# Designing a minibinder for a Bradyrhizobium PPC domain-containing protein

The target is a PPC domain-containing protein from Bradyrhizobium.

Target sequence: MKSKTFNDGAERTFVLILDQGEEAFKSITEFADREKITGASISAIGAFSQAKVGWFDFAAKTYKPIEVREQCEVLSLLGDVAQGDDGKANVHLHAVLGLQDGTVRGGHLLSGSVQPTLEVTITEAVVHLRRKKRQDLGIALISI

Starting binder sequence: DKQDELEAMVIIFDYQFENGISGIDMSALQSVGREVYEEAKENGIPLDTLDQVNAIAKRIIKKYQ

Modelled complex:
Amino acid sequence: MKSKTFNDGAERTFVLILDQGEEAFKSITEFADREKITGASISAIGAFSQAKVGWFDFAAKTYKPIEVREQCEVLSLLGDVAQGDDGKANVHLHAVLGLQDGTVRGGHLLSGSVQPTLEVTITEAVVHLRRKKRQDLGIALISI
Amino acid sequence: DKQDELEAMVIIFDYQFENGISGIDMSALQSVGREVYEEAKENGIPLDTLDQVNAIAKRIIKKYQ
Repeated sequence: MKSKTFNDGAERTFVLILDQGEEAFKSITEFADREKITGASISAIGAFSQAKVGWFDFAAKTYKPIEVREQCEVLSLLGDVAQGDDGKANVHLHAVLGLQDGTVRGGHLLSGSVQPTLEVTITEAVVHLRRKKRQDLGIALISI
Repeated sequence: DKQDELEAMVIIFDYQFENGISGIDMSALQSVGREVYEEAKENGIPLDTLDQVNAIAKRIIKKYQ
């Protein structure tokens, strides 16, 4: 386990309300870039009309796609904002999506079309976060 | 513009989604999308010309693999 204690100075907390037809990944990334967020946690609930999520296959070092082409409940959308290798905001989101029959789909969020709303909270960290590729795993993880 | 940069990221996610590109993660694909946008803009390539955008993506993805 790795941990780091941040200063408790004035961190910003943001609430975003996304409207029908907006795309969750794009909207959250646009906001993070506009507000110059370099480190934060993200949580959201709401609903999507459709979504795409991925499951990372460590053996193949690729995402296997899971497409949701139906109305779903956003039971969980959790993630972070970190600085990527290009120095820009890098948004990392995982979703749990409830289907009409009560089953779930989930994975790394690629896209989600909001219907009718998504309620997003972003809590800024005191210091920036950096996401760096772990060569042994073939994926980028937060480095502290 | 910012909307076009974000759209390019989603296009690159869809490209990986459709083609199962290995050796690259979602963090790197965000960076690829930003770079694809910049090259497409510099060369006057509309983002809806997917053959040309995907050709740019193939080249740029190699930098991150």

All structures and outcomes here come from computation, so favorable and unfavorable describe predicted interfaces rather than measured affinities.

## The binder's first helix against target F25 and L110

The first candidate, L6F/M9R, is computed to be strongly favorable and becomes the best design so far. Both swaps lie in the binder's first helix. L6 rests against K26, T29 and E30 on a target helix, and the larger F6 adds target F25. R9 keeps methionine's contact with F25, reaches target L110, and hydrogen-bonds to the backbone of target L109 and L110. Arginine plausibly suits this spot because its long stem can lie along nonpolar groups while its tip finds backbone oxygens. The swaps share the credit.

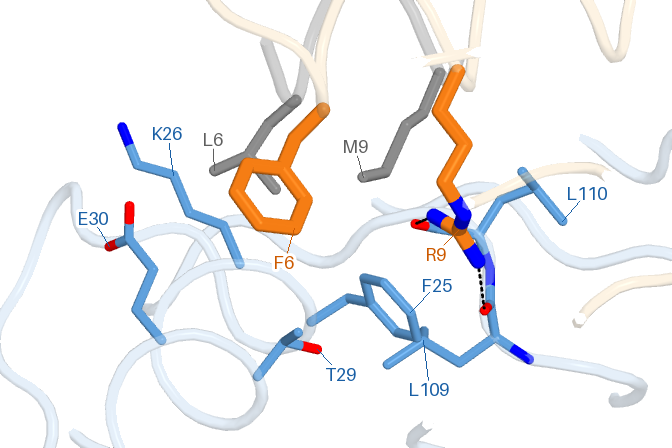
L6F/M9R near target F25, K26, T29, E30, L109 and L110, with the old binder laid onto the new pose, old side chains in gray, new ones in orange and target residues in blue. Dashes in these pictures mark polar contacts in a single prediction; the text counts only contacts that most of the models share.

F6Y/F13Y is computed to be unfavorable and is dropped. Y6 touches the same target residues as F6. Further along the helix, binder F13 lies against target K52, G54, Y63, K64, P65 and L110. Y13 gains a hydrogen bond to the K64 backbone but leaves K52 and G54, so the hydroxyl may displace the ring.

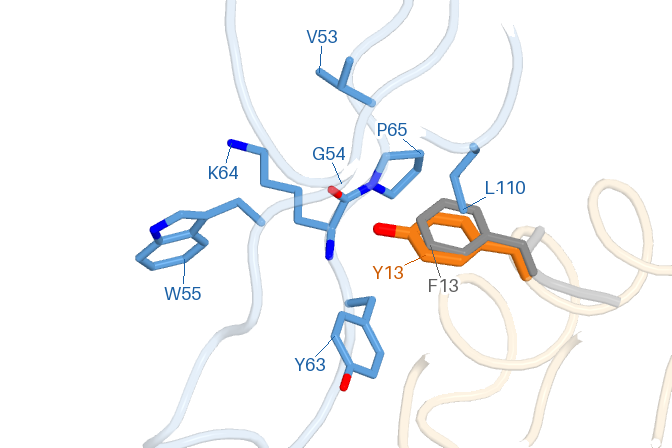
F13Y with target G54, Y63, K64, P65 and L110.

For R9M/F13A, the computed effect is unfavorable. M9 still meets target F25 and L110, but its side chain cannot supply arginine's hydrogen bonds to the backbone. A13 only grazes target P65 and L110. Either loss could be responsible, and the binder keeps R9 and F13.

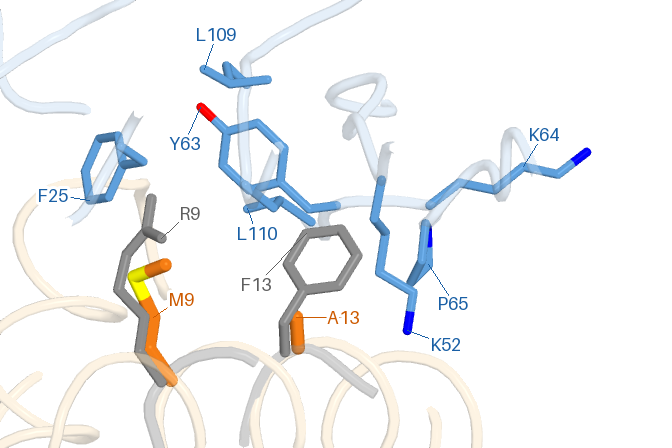
R9M/F13A with target F25, K52, Y63, P65, L109 and L110.

## The target strands around T62 and N90

Q16D/Q65N comes out as strongly unfavorable in the computation and is set aside. In the first helix, Q16 hydrogen-bonds to the backbone of target Y63, whereas the shorter D16 bonds to target T62. Binder R9 also loses its bond to target L109. At the binder's C-terminus, either amide just brushes target K133. A negative charge at position 16 may fit poorly against this strand, though that swap is not tested alone.

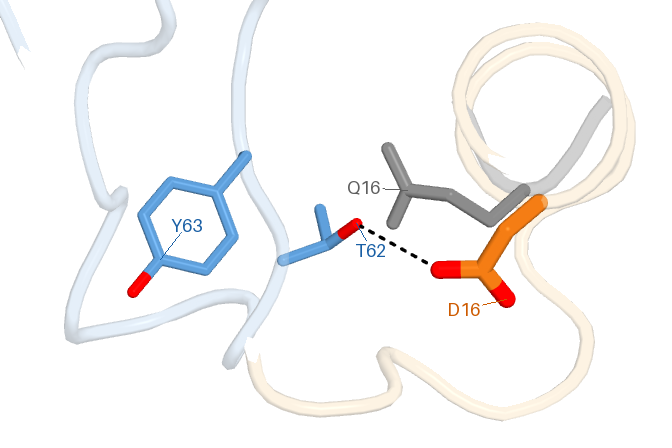
Q16D beside target T62 and Y63.

With F6L/S27P, the computed result is highly unfavorable, and neither swap is kept. The binder has no reliable placement, so new contacts cannot be read. The swaps remove the ring beside target F25 and the serine in the second helix that hydrogen-bonds to target N90. Proline also lacks a backbone NH and could disturb that helix.

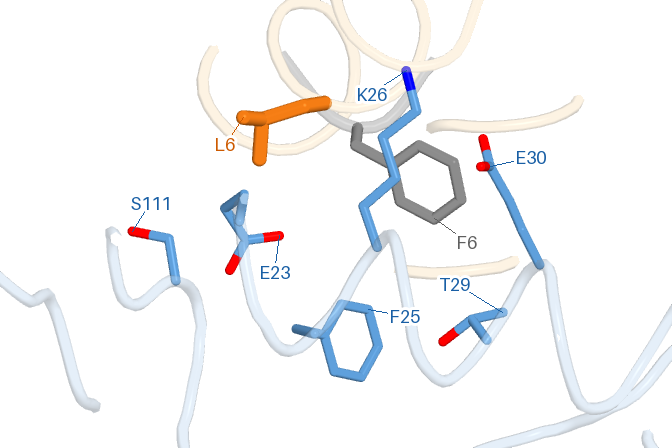
F6L with target F25, K26, T29 and E30.

R9K/F17Y is computed to be very unfavorable, leaving the best design so far unchanged. How this candidate sits on the target is uncertain. Lysine retains the charge of R9 but lacks the broad guanidinium group that can bridge the backbone of target L109 and L110. That is a possible cause, although the first helix also gains a hydroxyl on the ring facing target K64 and P65.

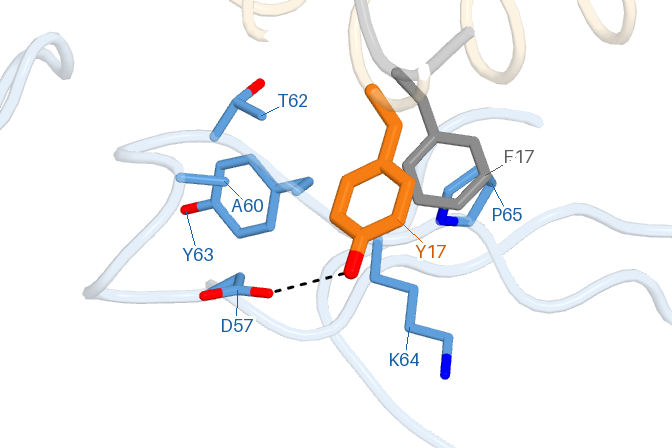
F17Y with target T62, Y63, K64 and P65.

## Around target K26, K52 and P65

The computation rates D4N/D14E as unfavorable, and both aspartates stay. D4, in the binder's opening loop, forms a salt bridge with target K26, while neutral N4 merely touches it. In the first helix, E14 preserves the salt bridge to target K52 and no longer sits near the like charge of target E67. The lost K26 pairing is the more visible cost, but the swaps are not separated.

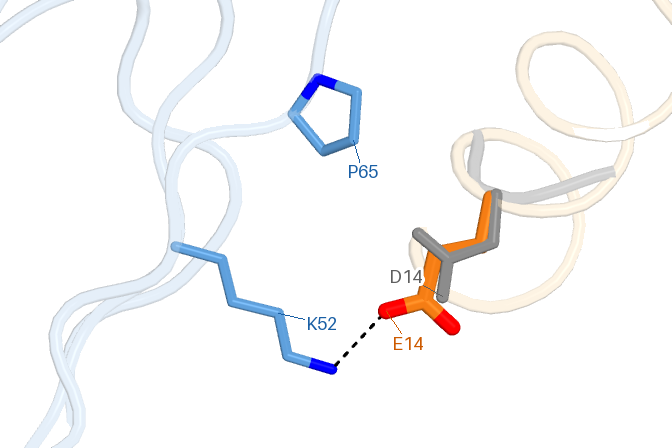
D14E near target K52 and P65.

Q3Y/F17Y/D51E is computed to be favorable, and all three swaps enter the best design so far. Y17 lies against target K64 and P65 just as F17 does. Position 3 in the opening loop and position 51 in the third helix have no lasting target contact before or after. Elsewhere, binder V10 gains contact with target K52 and binder Q30 with target F25, but the swapped residues' own contacts do not explain the gain. Since Y17 is acceptable here, R9K becomes the likelier problem in the previous candidate containing it.

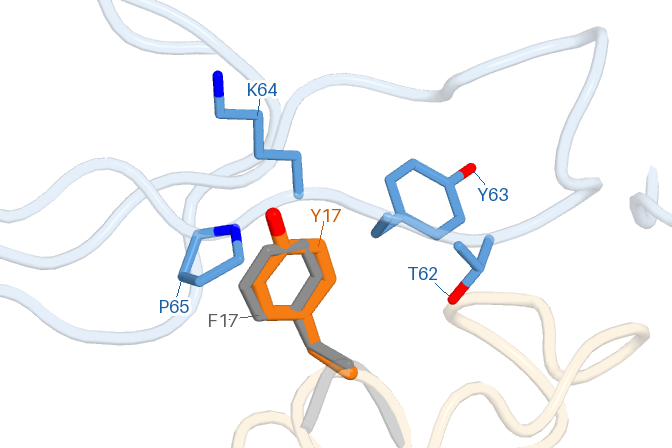
F17Y alongside target Y63, K64 and P65.

V10E/S27L proves strongly unfavorable in the computation and is discarded. In the first helix, E10 adds a salt bridge to target K52 and a hydrogen bond to target S111. In the second, L27 bonds to target N90 through its backbone and reaches target R131 and A140. Meanwhile binder Q16 loses its bonds to target T62 and Y63. The new contacts may come at the price of a shifted fit or a partly buried charge.

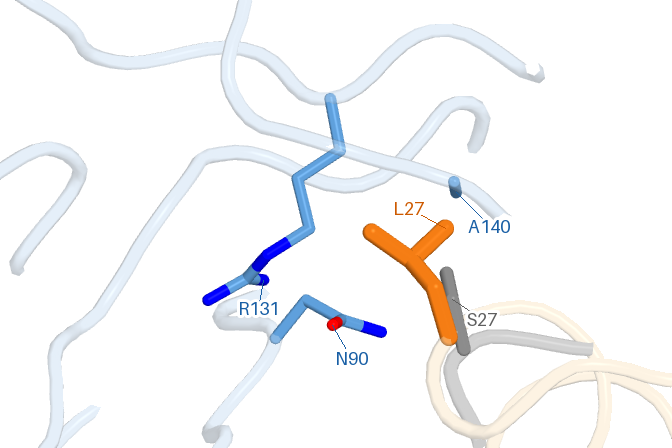
S27L with target N90, R131 and A140.

## The L109–L110 backbone and the binder's connecting loop

R9N/F13L is computed to be markedly unfavorable and is not retained. Asparagine is polar but apparently too short: N9 makes only glancing contact with target L110, giving up target F25 and the backbone bonds. L13 keeps target Y63, P65 and L110 but leaves K52 and K64. Binder Q30 also loses its bonds to target A89 and N90.

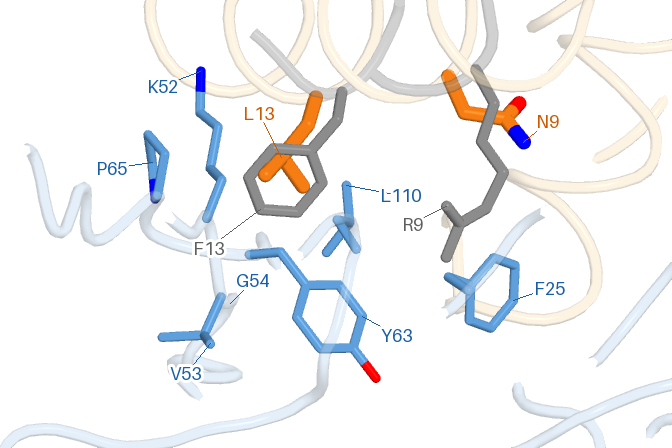
R9N/F13L with target F25, K52, Y63, P65 and L110.

A large unfavorable effect is computed for R9V/Y17M/D25W, so none of these swaps carries forward. The prediction settles on no dependable arrangement. Valine cannot reproduce arginine's bonds, and methionine removes the ring beside target P65. Tryptophan adds bulk to the loop between the first two helices, where D25 touches target I139 and hydrogen-bonds to the backbone of target A140. Any of these could contribute.

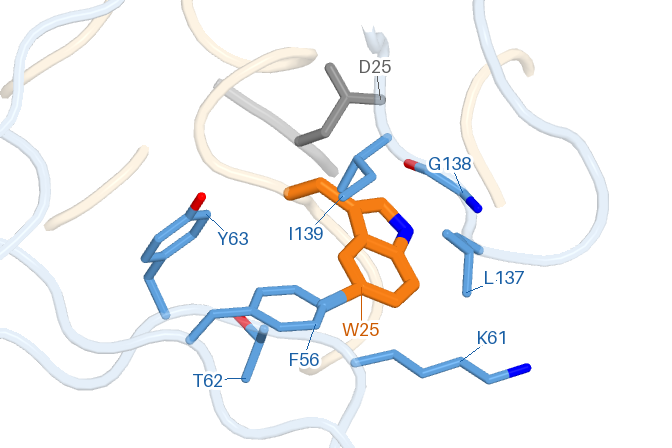
D25W with target F56, K61, T62, Y63, G138 and I139.

The candidate F6Y/R9L is computed to be strongly unfavorable and is dropped. Y6 preserves the ring's contacts on the target helix. L9, however, scarcely reaches target F25 and loses both L110 and the backbone bonds. The contacts point toward position 9, where a nonpolar side chain seems a poor substitute for arginine.

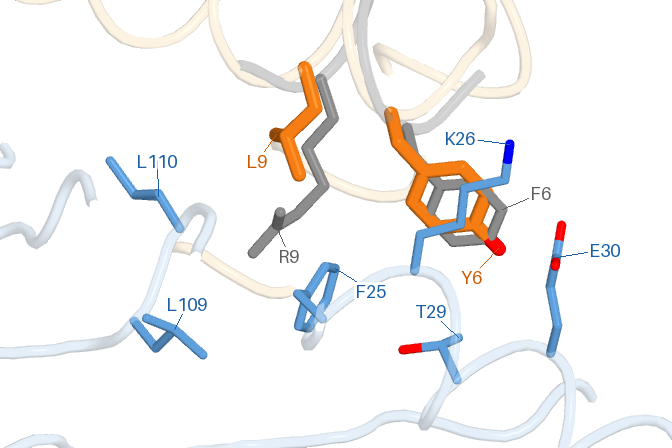
F6Y/R9L with target F25, K26, T29, E30, L109 and L110.

## The target helix from F25 to E30

For F6M/S22Y/Y64L, the computed outcome is very unfavorable, and the best design so far stands. M6 retains target F25, K26 and T29 but loses E30. In the connecting loop, Y22 meets target A60 and T62 instead of K61. In the third helix, L64 lacks the bond that the Y64 backbone makes to target K133. Binder R9 also loses its bond to target L109, leaving the blame widely spread.

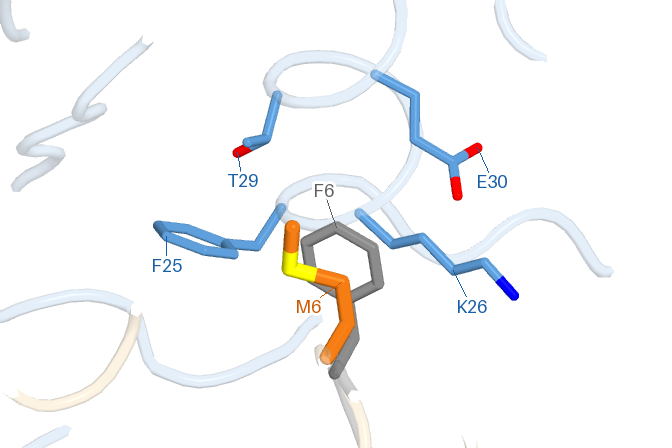
F6M against target F25, K26, T29 and E30.

F6V/I24V is computed to be unfavorable and goes no further. V6 reaches target F25 and K26 but falls short of T29 and E30. Loop position 24 only skims target K61 and Y63 with either side chain. Reduced coverage of the target helix is therefore the more plausible cause.

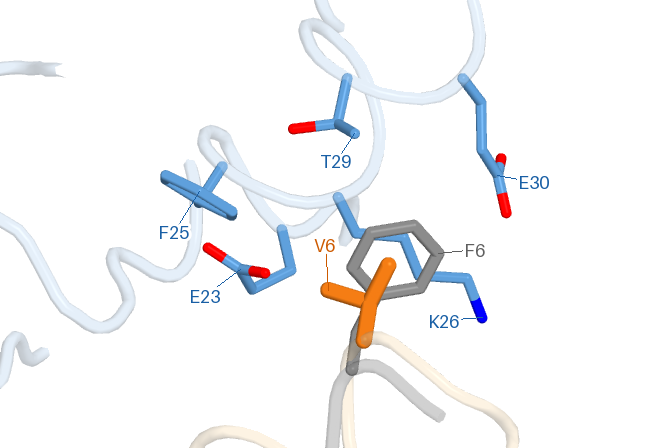
F6V against target F25, K26, T29 and E30.

The computation finds F6K/I21M highly unfavorable, and neither swap is adopted. K6 forms a salt bridge with target E30 but loses target F25. In the loop, M21 keeps the bond to target T62, which uses the binder's backbone. An exposed charge pair probably does not compensate for an aromatic ring covering this surface.

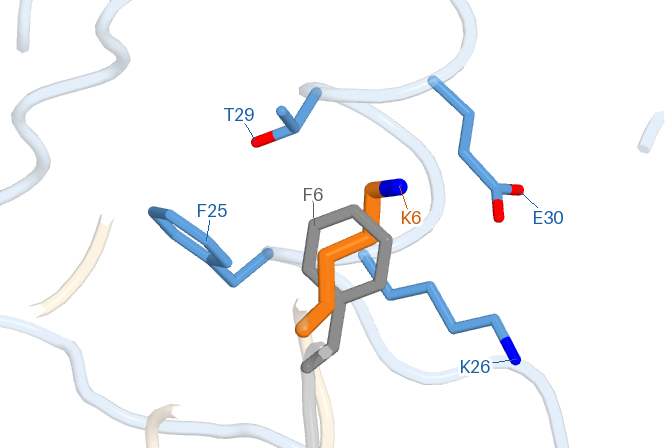
F6K against target F25, K26, T29 and E30.

## The K61–P65 strand and its neighbors

S22V/L29A is computed to be about neutral, so the best design so far is kept. V22 touches target K61 as serine does. L29, in the second helix, has only marginal contact with target L110, and A29 has none that persists. Binder R9 and F13 shed some nonpolar contact, with little apparent cost.

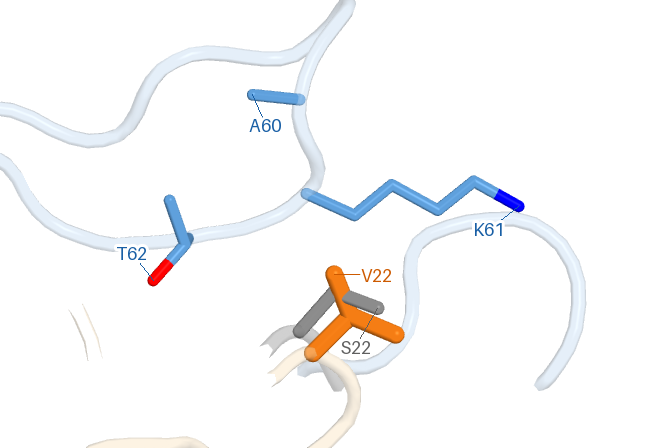
S22V beside target A60, K61 and T62.

F13A/Q16I is computed to be favorable and becomes the best design so far. Of the ring's target neighbors, A13 keeps just L110. I16 gives up the hydrogen bonds to target T62 and Y63 and touches T62 only lightly, while binder V10 gains contact with L110. These mostly lost contacts do not explain the improvement. Alanine and isoleucine might let the helix settle differently, but neither is tested alone. The result also suggests that R9M was the cost in the earlier R9M/F13A candidate.

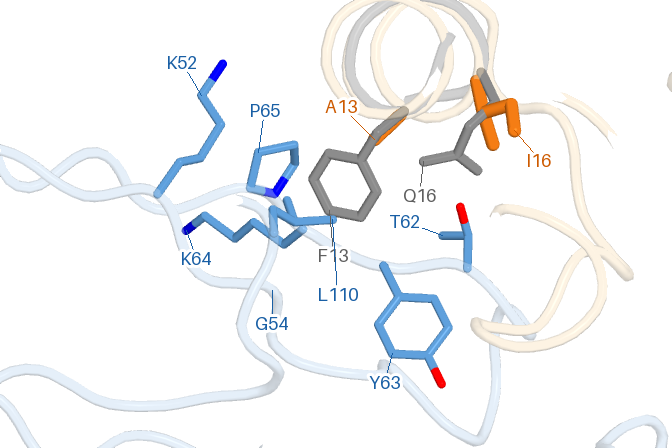
F13A/Q16I with target K52, T62, Y63, K64, P65 and L110.

E5Q/F6Y/Y17F makes essentially no computed difference and is not carried forward. Position 5 in the first helix has no consistent target contact as either residue. Y6 keeps target F25, K26, T29 and E30, and F17 keeps target K64 and P65. Both sites appear to accept either ring, which points to the accompanying swaps in the earlier F6Y candidates.

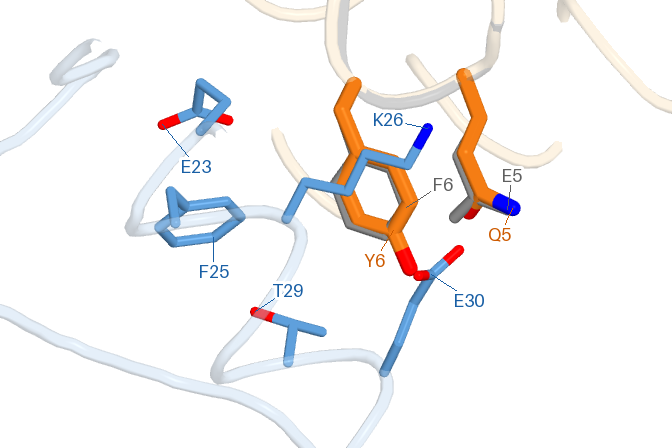
E5Q/F6Y near target F25, K26, T29 and E30.

## What the target wants from a binder

The best design overall carries Q3Y/L6F/M9R/F13A/Q16I/F17Y/D51E. Its interface is predicted with confidence and is computed to be far more favorable than the starting one.

Final binder sequence: DKYDEFEARVIIADYIYENGISGIDMSALQSVGREVYEEAKENGIPLDTLEQVNAIAKRIIKKYQ

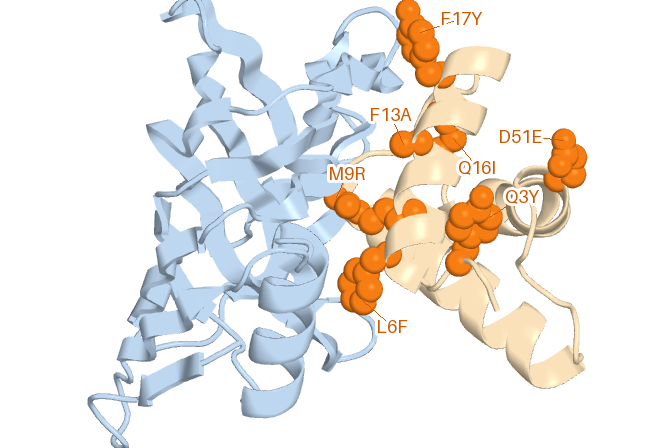
The whole final complex, with the target in pale blue, the binder in pale orange and side chains that differ from the start as orange spheres.

The predictions favor an aromatic ring at binder position 6, covering target F25, K26, T29 and E30, and arginine at position 9, reaching the backbone of target L109 and L110. Every candidate with a nonaromatic replacement at 6 or any replacement of R9 is computed to be unfavorable, though each includes other swaps. Along the same helix, the predictions support valine at 10, either phenylalanine or tyrosine at 17 against target K64 and P65, and alanine at 13 paired with isoleucine at 16. Acidic binder residues D4 and D14 complement target K26 and K52.

The rest of the modelled interface is less explored. The backbones of binder I21 and G23 bond to target T62 and K61, and binder D25 bonds to target A140. In the second helix, M26 supplies a nonpolar contact with target Y63, H108 and L110, while polar S27 and Q30 hydrogen-bond around target N90. Binder R34 pairs with target D33 and D86, and binder E38 with target K88.

The predictions argue against giving up the ring at 6 or the arginine at 9. More tentatively, they disfavor new acids at 10 or 16, proline or leucine at 27, and tryptophan at 25. They also caution against adding a salt bridge or hydrogen bond at the expense of the existing fit.